Student: The target is a type II toxin-antitoxin system HicA family toxin from Synergistota.

Target sequence: MSPTLPRLTGAEMIAFLKRCGFRRTRQRGSHVVMENDDGRVTVVPLHEGKTLGTGILKTILKSAGIAEDELRR

Starting antibody Fv: VH: EVQLQQSGAELVRPGALVKLSCKASGFTFTKSTMHWVKQRPEQGLEWIGRIYPKIGQAIYDPKFQGKASITADTSSNTAYLQLSSLTSEDTAVYYCARGKGKGSGLATDYWGQGTSVTVSS VL: DIQMTQSPASLSVSVGETVTITCRASENILFFLAWYQQKQGKSPQLLVYAADKLKDGVPSRFSGSGSGTQYSLKINSLQSEDFGNYYCQHAMPAYPITFGGGTKLEIK

Computed backbone of the complex, before any changes:
Amino acid sequence: MSPTLPRLTGAEMIAFLKRCGFRRTRQRGSHVVMENDDGRVTVVPLHEGKTLGTGILKTILKSAGIAEDELRR
Amino acid sequence: EVQLQQSGAELVRPGALVKLSCKASGFTFTKSTMHWVKQRPEQGLEWIGRIYPKIGQAIYDPKFQGKASITADTSSNTAYLQLSSLTSEDTAVYYCARGKGKGSGLATDYWGQGTSVTVSS
Amino acid sequence: DIQMTQSPASLSVSVGETVTITCRASENILFFLAWYQQKQGKSPQLLVYAADKLKDGVPSRFSGSGSGTQYSLKINSLQSEDFGNYYCQHAMPAYPITFGGGTKLEIK
């Protein structure tokens, strides 16, 4: 049984991605584009106070090329 | 100058496997995203997938899961597309393209010249 | 998946006319829309990214616009070198990329 992924808000996910070397490059309404220097890109829905669904969280990480285990550090 | 040089045309039999290459120059390959796109005769464009060469991770359109395998060799600055279990539906021109980045999402700014693959019995 | 519906499928117009090609996404694509030109026998070339930003070197007679699910490419004062095929593409991160079905632009 795989460990449960943490429940994160969009703001917490953005902060995590910044620690992984991503920077916000654009915001389009409630969505924040995050890019790094290796050409990796993802988008984070930012709704104040709301946690990301598990499916969305996995999609954000996959698009960013970040293993789910990195989130547990 | 950015260039994407693709391998030459392929004539192959059904059921075979083919591996296409796309050699990059004029930019830092490990700081890029590389895409593969299929275009059948008189038809539109289909995205196959992309790779982040630095980490070797590929992301595919679900329609190409099991058909396509995208890899990259950072020592030769080359991206590869492997197509397996070929059928007539795989007859197409295959393009590699570089992701533009810079807030464009997944737009692509430079394309290779294309590789024609013909699957015939 | 996000589906892109492009219209018209073809146009026959005279040099000097203004044309508009439209692209509709099945979901909000947040201005992540690119336009490509493909001349016969050639690779696609990027014209517009991020819905309204011209790639360097693209003539100013090309312009992109739109938001949400509706986007357009406009070509003012059409030139003879502008005929060919045009494709839109959603560029949403984290989604499989899809292209519009294309528009064949012919000189009348």
């Amino acid at each position: 049984m795989s460990p449960t992924l943490p429940r994160l808000t969009g703001a917490e996910m953005i902060a995590f991605l910044k620690r992984c070397g991503f920077r916000r490059t654009r915001q389009r309404g409630s969505h924040v584009v995050m890019e790094n220097d290796d050409g990796r890109v993802t988008v984070v829905p930012l709704h104040e106070g709301k946690t990301l669904g598990t499916g969305i969280l996995k999609t954000i990480l996959k698009s960013a090329g970040i293993a789910e285990d990195e989130l547990r550090r | 100058e950015v260039q994407l040089q693709q391998s030459g045309a392929e004539l192959v039999r059904p059921g075979a496997l083919v591996k296409l290459s796309c050699k990059a120059s004029g930019f830092t390959f490990t700081k890029s995203t590389m895409h593969w796109v299929k275009q059948r005769p008189e038809q539109g464009l289909e995205w196959i997938g992309r790779i982040y060469p630095k980490i070797g991770q590929a992301i595919y359109d679900p329609k190409f899961q099991g058909k396509a395998s995208i890899t990259a060799d950072t020592s030769s600055n080359t991206a590869y597309l492997q197509l397996s279990s070929l059928t007539s539906e795989d007859t197409a021109v295959y393009y590699c393209a570089r992701g533009k980045g810079k807030g464009s999402g997944l737009a692509t700014d430079y394309w290779g010249q294309g590789t024609s693959v013909t699957v015939s019995s | 998946d996000i589906q892109m519906t492009q219209s018209p499928a073809s146009l026959s117009v005279s040099v000097g006319e203004t044309v508009t090609i439209t692209c509709r996404a099945s979901e909000n694509i947040l201005f992540f829309l690119a336009w490509y030109q493909q001349k016969q026998g050639k690779s696609p070339q990027l014209l517009v990214y991020a819905a309204d930003k011209l790639k360097d070197g693209v003539p100013s007679r090309f312009s992109g616009s739109g938001s949400g699910t509706q986007y357009s490419l406009k070509i003012n004062s059409l030139q003879s070198e502008d005929f060919g095929n045009y494709y839109c593409q959603h560029a949403m991160p984290a989604y499989p990329i899809t292209f519009g079905g294309g528009t064949k632009l012919e000189i009348k």

Tutor: The structures are modeled, and every verdict on binding is predicted from them, not measured.

Student: I number each chain sequentially, with H: for heavy, L: for light and no prefix for the target. What does the first trial, L:A94F, do?

Tutor: It is expected to help, and it becomes the baseline. L:Ala94 in CDR-L3 only grazes Thr59 and Ser63. Phenylalanine packs against Val43 on a target strand and Thr59 and Ile60 on a helix, probably covering a largely nonpolar patch that a methyl group leaves open.

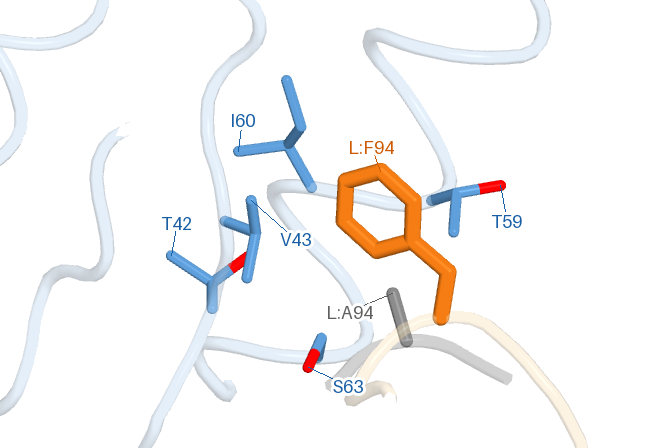
L:A94F beside Val43, Thr59 and Ile60, with the old side chain gray, the new one orange and target residues blue. These views use one predicted model apiece and draw its polar contacts as dashes; the text counts only contacts that most of the models share.

Student: What about H:G101E/L:F31L/L:A50V?

Tutor: That is expected to hurt badly. In the baseline, L:Phe31 rests on Arg28, while H:Gly101 and L:Ala50 brush Glu35 and Arg26, respectively. The variant has no reliable pose. Glutamate near Glu35 might cause repulsion, but no single change can be blamed.

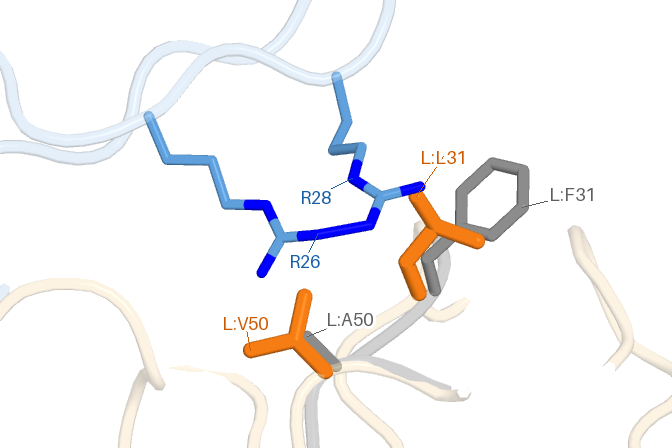
L:F31L/L:A50V near Arg26 and Arg28, superimposed on the baseline pose.

Student: And H:Y52F/H:I55V/L:F94A?

Tutor: These are also expected to hurt greatly. They remove the H:Tyr52 hydroxyl that bonds to the Ser63 backbone, shorten H:Ile55 where it meets Arg40 and Gly65, and take away the L:Phe94 ring. The new complex cannot be modeled confidently, and each change's share is unknown.

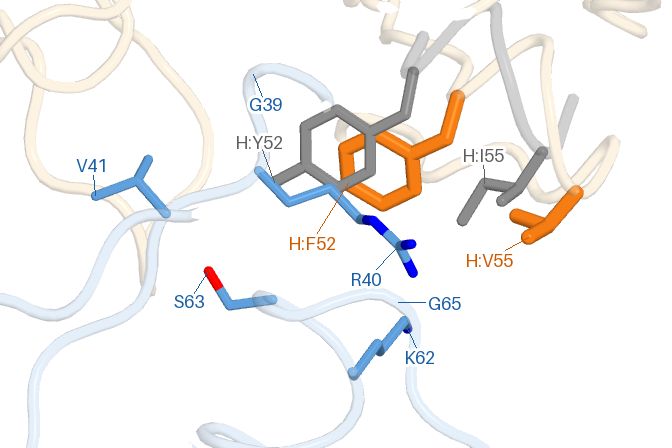
H:Y52F/H:I55V with Arg40, Ser63 and Gly65.

Student: How does L:P93Y fare?

Tutor: It is expected to hurt severely. L:Pro93 in CDR-L3 sits against the strand residues Val41 and Val43. With tyrosine, no dependable pose emerges. The ring may be too large, or the loop may need proline's rigidity.

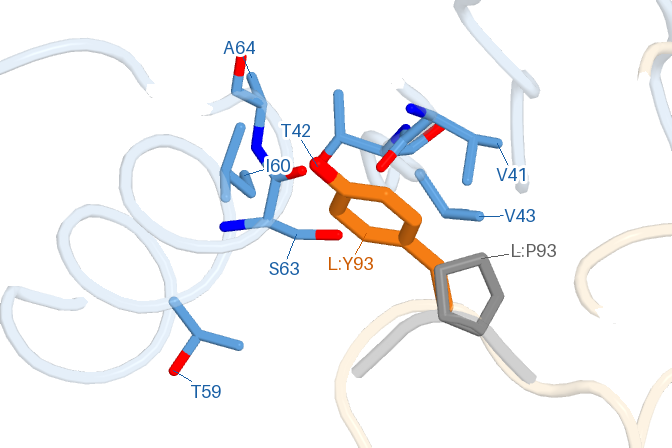
L:P93Y placed on the baseline pose beside Val41, Thr42 and Val43.

Student: What happens with H:R50K?

Tutor: Lysine is expected to hurt a great deal, although it keeps the positive charge. H:Arg50 in CDR-H2 makes only a glancing contact with Ser63, and the variant's placement is uncertain. The contacts don't explain so large an effect.

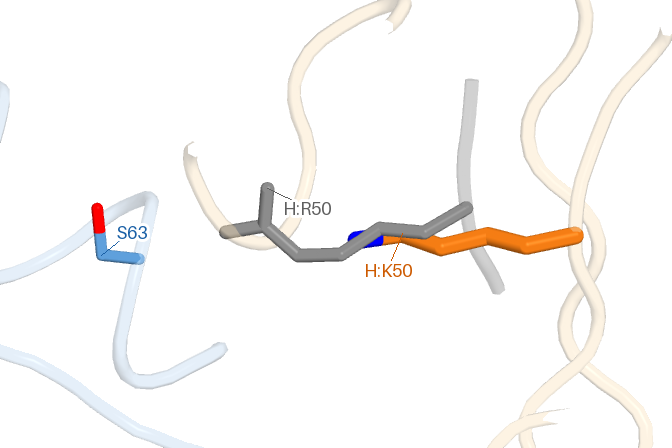
H:R50K next to Ser63.

Student: And H:L106F, in CDR-H3?

Tutor: This change is expected to hurt. Leucine and phenylalanine both pack against Val41, so the contacts give no clear reason. Perhaps the larger, flatter side chain fits less comfortably.

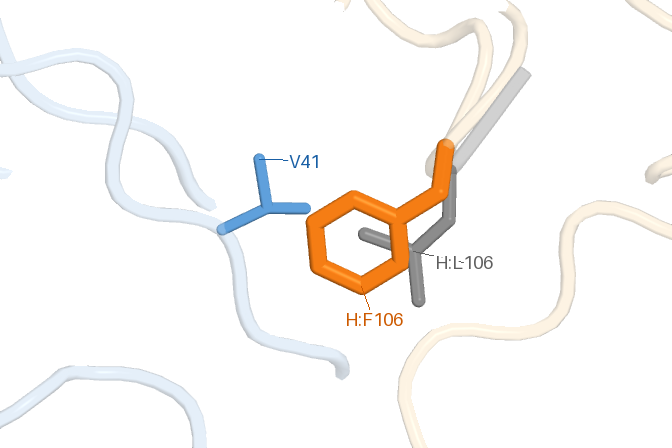
H:L106F beside Val41.

Student: What about H:S104N, in the same loop?

Tutor: Asparagine there is expected to hurt sharply. H:Ser104 only skims Glu35, and the variant yields no trustworthy pose. This glycine-rich loop may need a small residue here, though the contacts cannot establish that.

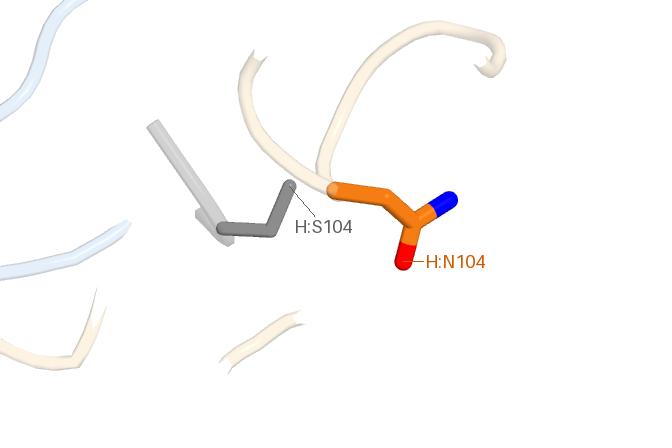
H:S104N, with no target residue close enough to draw.

Student: What does H:I55Y do?

Tutor: It is expected to hurt. H:Ile55 in CDR-H2 packs against Arg40 and Gly65, whereas tyrosine keeps only Gly65. The hydrogen bond from H:Gln57 to the Lys62 backbone also goes, as does the packing of H:Lys31 on Asp37 and L:Leu30 on His31. New contacts elsewhere with Glu35 and Arg26 apparently don't compensate. A compact side chain seems to fit better here.

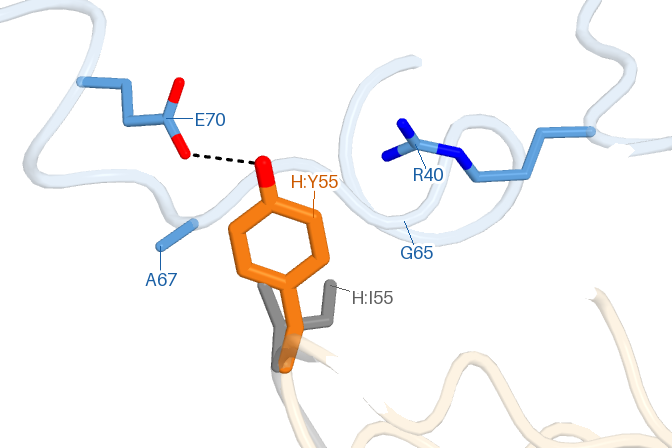
H:I55Y near Arg40 and Gly65, with the old binder superimposed on the new pose.

Student: And H:Y52F on its own?

Tutor: Alone, it is expected to hurt. Phenylalanine still lies against Arg40 and also meets Gly65, but it cannot hydrogen-bond to the Ser63 backbone. The missing hydroxyl is the likely cause, though other contacts rearrange too: H:Ile55 leaves Arg40, and H:Gly105 replaces H:Gly103 in bonding to Glu35.

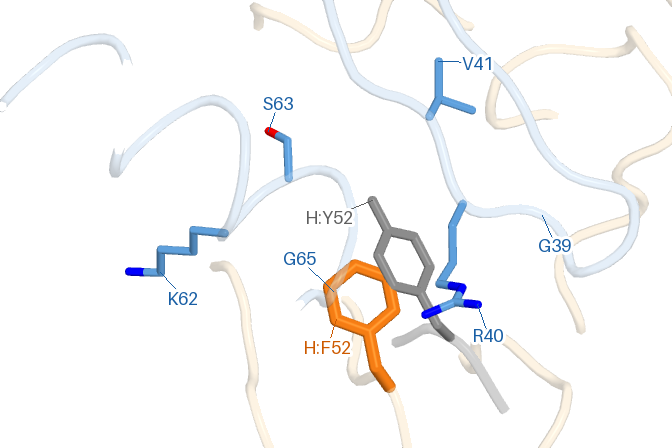
H:Y52F among Arg40, Ser63 and Gly65.

Student: How about L:F32R?

Tutor: That one is expected to hurt heavily. L:Phe32 in CDR-L1 covers Val33, and the arginine variant cannot be placed with confidence. A positive charge is probably a poor match for a nonpolar spot close to Arg26 and Arg28.

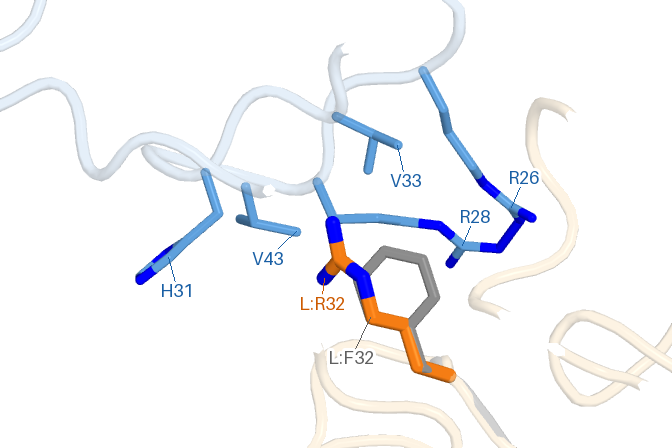
L:F32R overlaid on the baseline pose near Val33, Arg26 and Arg28.

Student: What comes of H:K31Y/H:Q57Y/H:G103Q?

Tutor: Together they are expected to hurt badly. H:Lys31 packs against Asp37, while its replacement scarcely reaches Asp38. H:Tyr57 trades the hydrogen bond to the Lys62 backbone for packing on Lys62, Gly65 and Ile66. H:Gln103 meets Thr25 but lacks glycine's backbone bond to Glu35. CDR-L1 also loses its packing on His31 and Arg28, while gaining Arg26 and Glu35. Added bulk seems a poor exchange for those hydrogen bonds, but the changes aren't separated.

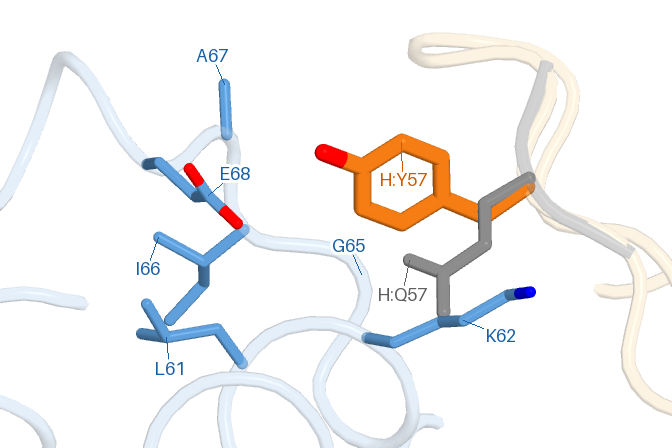
H:Q57Y near Lys62, Gly65 and Ile66, with the old binder laid over the new pose.

Student: And L:F31E?

Tutor: Glutamate is expected to help, and it joins L:A94F in the baseline. L:Phe31 simply packs against Arg28. L:Glu31 keeps that packing, forms salt bridges with Arg26 and Arg28, and bonds to Arg26 through its backbone. Matching the charge of these strand arginines plausibly outweighs the loss of contact between H:Lys31 and Asp37.

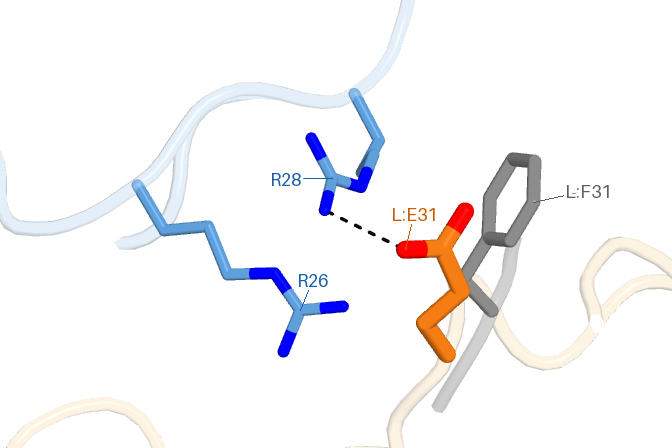
L:F31E with Arg26 and Arg28.

Student: What about H:K54R/H:G99A/L:E31Q?

Tutor: The combination is expected to hurt. Neutral L:Gln31 loses the salt bridges and only brushes Arg26. H:Lys54 pairs with Asp38, but H:Arg54 instead sits near the like charge of Arg40. H:Ala99 gains faint contact with Asp38 and Gly39. Lost charge pairing is a reasonable explanation, although the whole pose shifts as well.

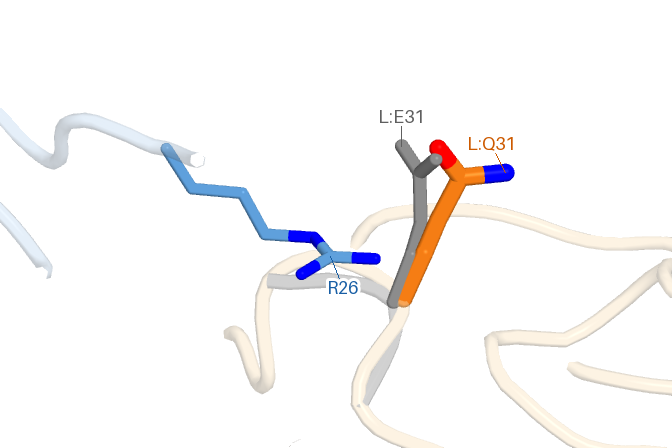
L:E31Q beside Arg26, with the old binder aligned to the new pose.

Student: What does H:G99T do?

Tutor: It is expected to make little difference, so the baseline stays. Neither glycine nor threonine at this CDR-H3 position keeps a consistent contact with the target.

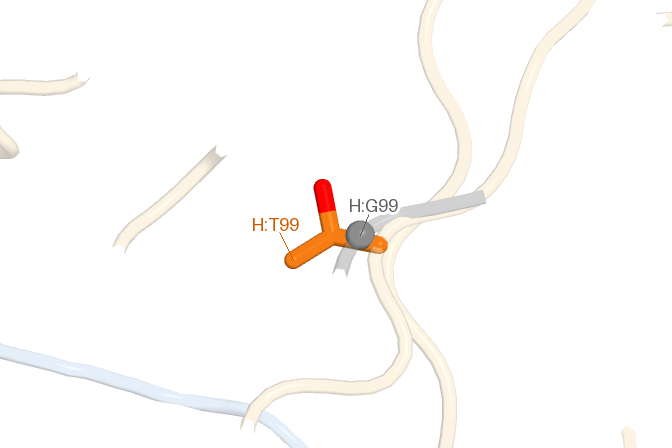
H:G99T, with no target residue within drawing range.

Student: And H:Y52N/H:G103N/L:E31Q?

Tutor: This set is expected to hurt greatly. It removes the H:Tyr52 ring from Arg40 and Gly65, replaces the glycine whose backbone bonds to Arg26 and Glu35, and neutralizes L:Glu31. Any of these could matter, and without a credible pose the new contacts are unknown.

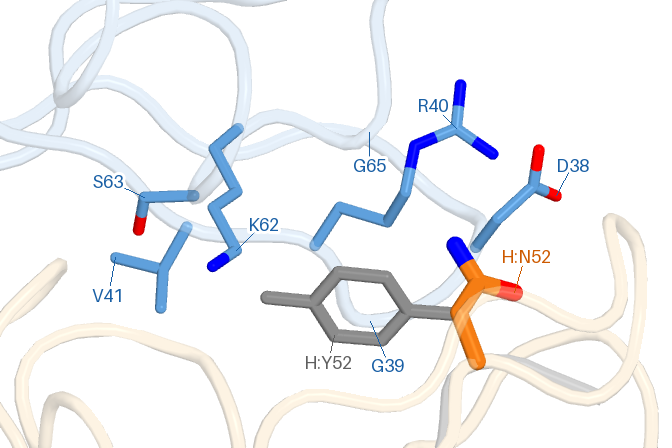
H:Y52N set onto the baseline pose near Arg40, Ser63 and Gly65.

Student: How does H:I55T/H:G99T/L:M92F fare?

Tutor: It is expected to help, and all three changes enter the baseline. L:Met92 has no lasting target contact, whereas L:Phe92 packs against Val43, and L:Phe32 now reaches Val41 and Val43. H:Thr55 touches Arg40 and Gly65 more lightly than isoleucine, and H:Thr99 grazes Gly39. Asp38 gains a backbone bond with H:Ser32 but loses its packing with H:Lys54. Fuller aromatic cover of the valines may explain the gain, though L:M92F is not tested alone.

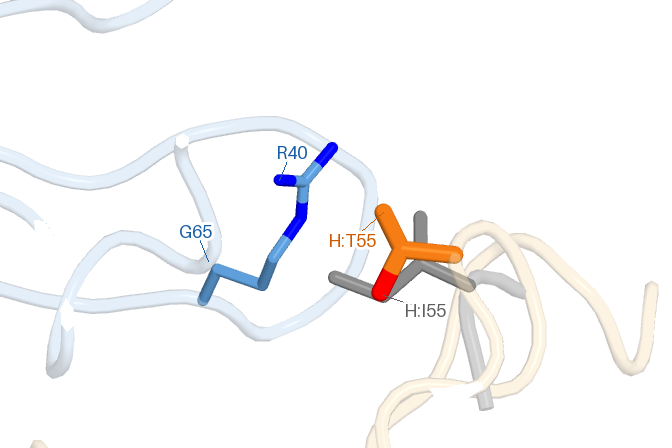
H:I55T beside Arg40 and Gly65.

Student: What about H:P53V?

Tutor: No real change is expected, and the baseline keeps proline. Neither residue holds a contact with the target. Elsewhere, H:Thr33 and H:Thr99 settle against Gly39, while the H:Ser32 bond to Asp38 disappears and H:Lys54 approaches the like-charged Arg40. These shifts may cancel.

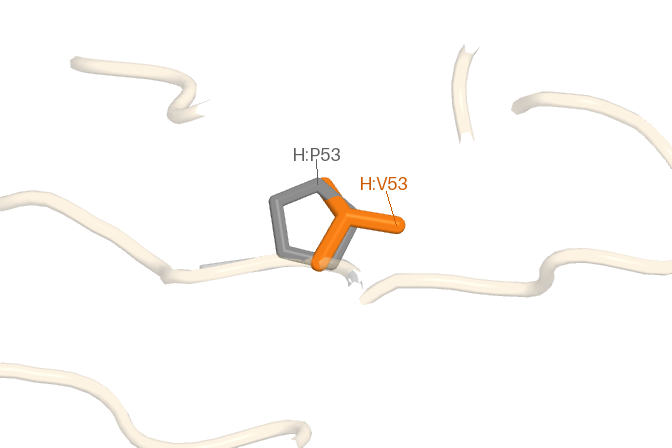
H:P53V, with no target residue near enough to show.

Student: And H:K54R/H:T55V/H:L106G?

Tutor: These are expected to help, and they are carried forward. Where H:Lys54 only brushes Asp38, arginine packs against it and forms a salt bridge, despite lying near Arg40. H:Val55 restores packing on Arg40. H:Gly106 gives up most of the contact with Val41, and the H:Ser32 bond to Asp38 is lost. The CDR-H2 gains may outweigh those losses, but H:Arg54 and H:Val55 each appear in an earlier losing combination, so neither is shown to help alone.

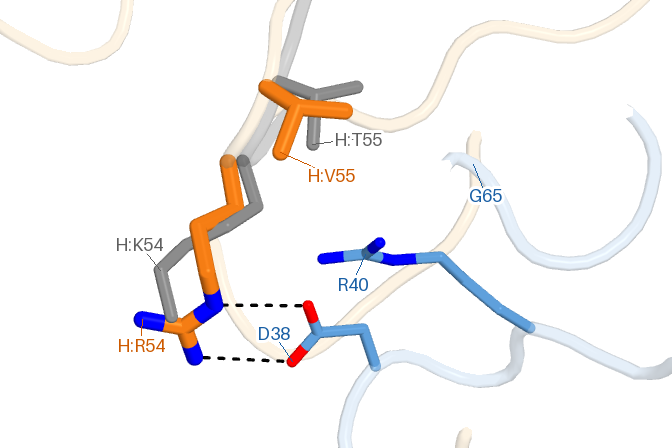
H:K54R/H:T55V with Asp38, Arg40 and Gly65.

Student: Which design is best overall?

Tutor: This latest baseline, which is predicted to bind far better than the start. It carries H:K54R/H:I55V/H:G99T/H:L106G and L:F31E/L:M92F/L:A94F.

Final sequence: VH: EVQLQQSGAELVRPGALVKLSCKASGFTFTKSTMHWVKQRPEQGLEWIGRIYPRVGQAIYDPKFQGKASITADTSSNTAYLQLSSLTSEDTAVYYCARTKGKGSGGATDYWGQGTSVTVSS VL: DIQMTQSPASLSVSVGETVTITCRASENILEFLAWYQQKQGKSPQLLVYAADKLKDGVPSRFSGSGSGTQYSLKINSLQSEDFGNYYCQHAFPFYPITFGGGTKLEIK

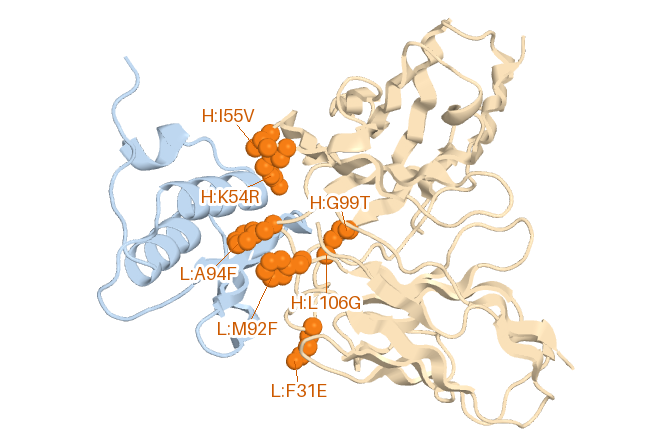
The whole final complex, with the target pale blue, the binder pale orange and side chains that differ from the start as orange spheres.

Student: So what does this target want from a binder?

Tutor: The predictions favor nonpolar cover over Val33, Val41 and Val43 and the neighboring helix around Ile60. L:Phe32, L:Phe92, L:Pro93 and L:Phe94 supply it. Beside that patch, they favor an acidic residue, L:Glu31, facing Arg28. The benefits of L:Phe94 and L:Glu31 are the best supported, since each comes from a single change.

On the heavy chain, they favor H:Tyr52, with its ring on Arg40 and its hydroxyl at the Ser63 backbone. The best design also has a positive side chain, H:Arg54, at Asp38 and a compact one, H:Val55, at Arg40. It keeps the hydrogen bonds from H:Gln57 to the Lys62 backbone and from the H:Gly103 backbone to Glu35.

They argue against arginine in place of L:Phe32, tyrosine in place of L:Pro93 or H:Ile55, and added bulk along CDR-H3 from H:Gly101 to H:Leu106 where it is tried. Even conservative changes at lightly touching positions, such as H:R50K and H:S104N, are expected to hurt badly.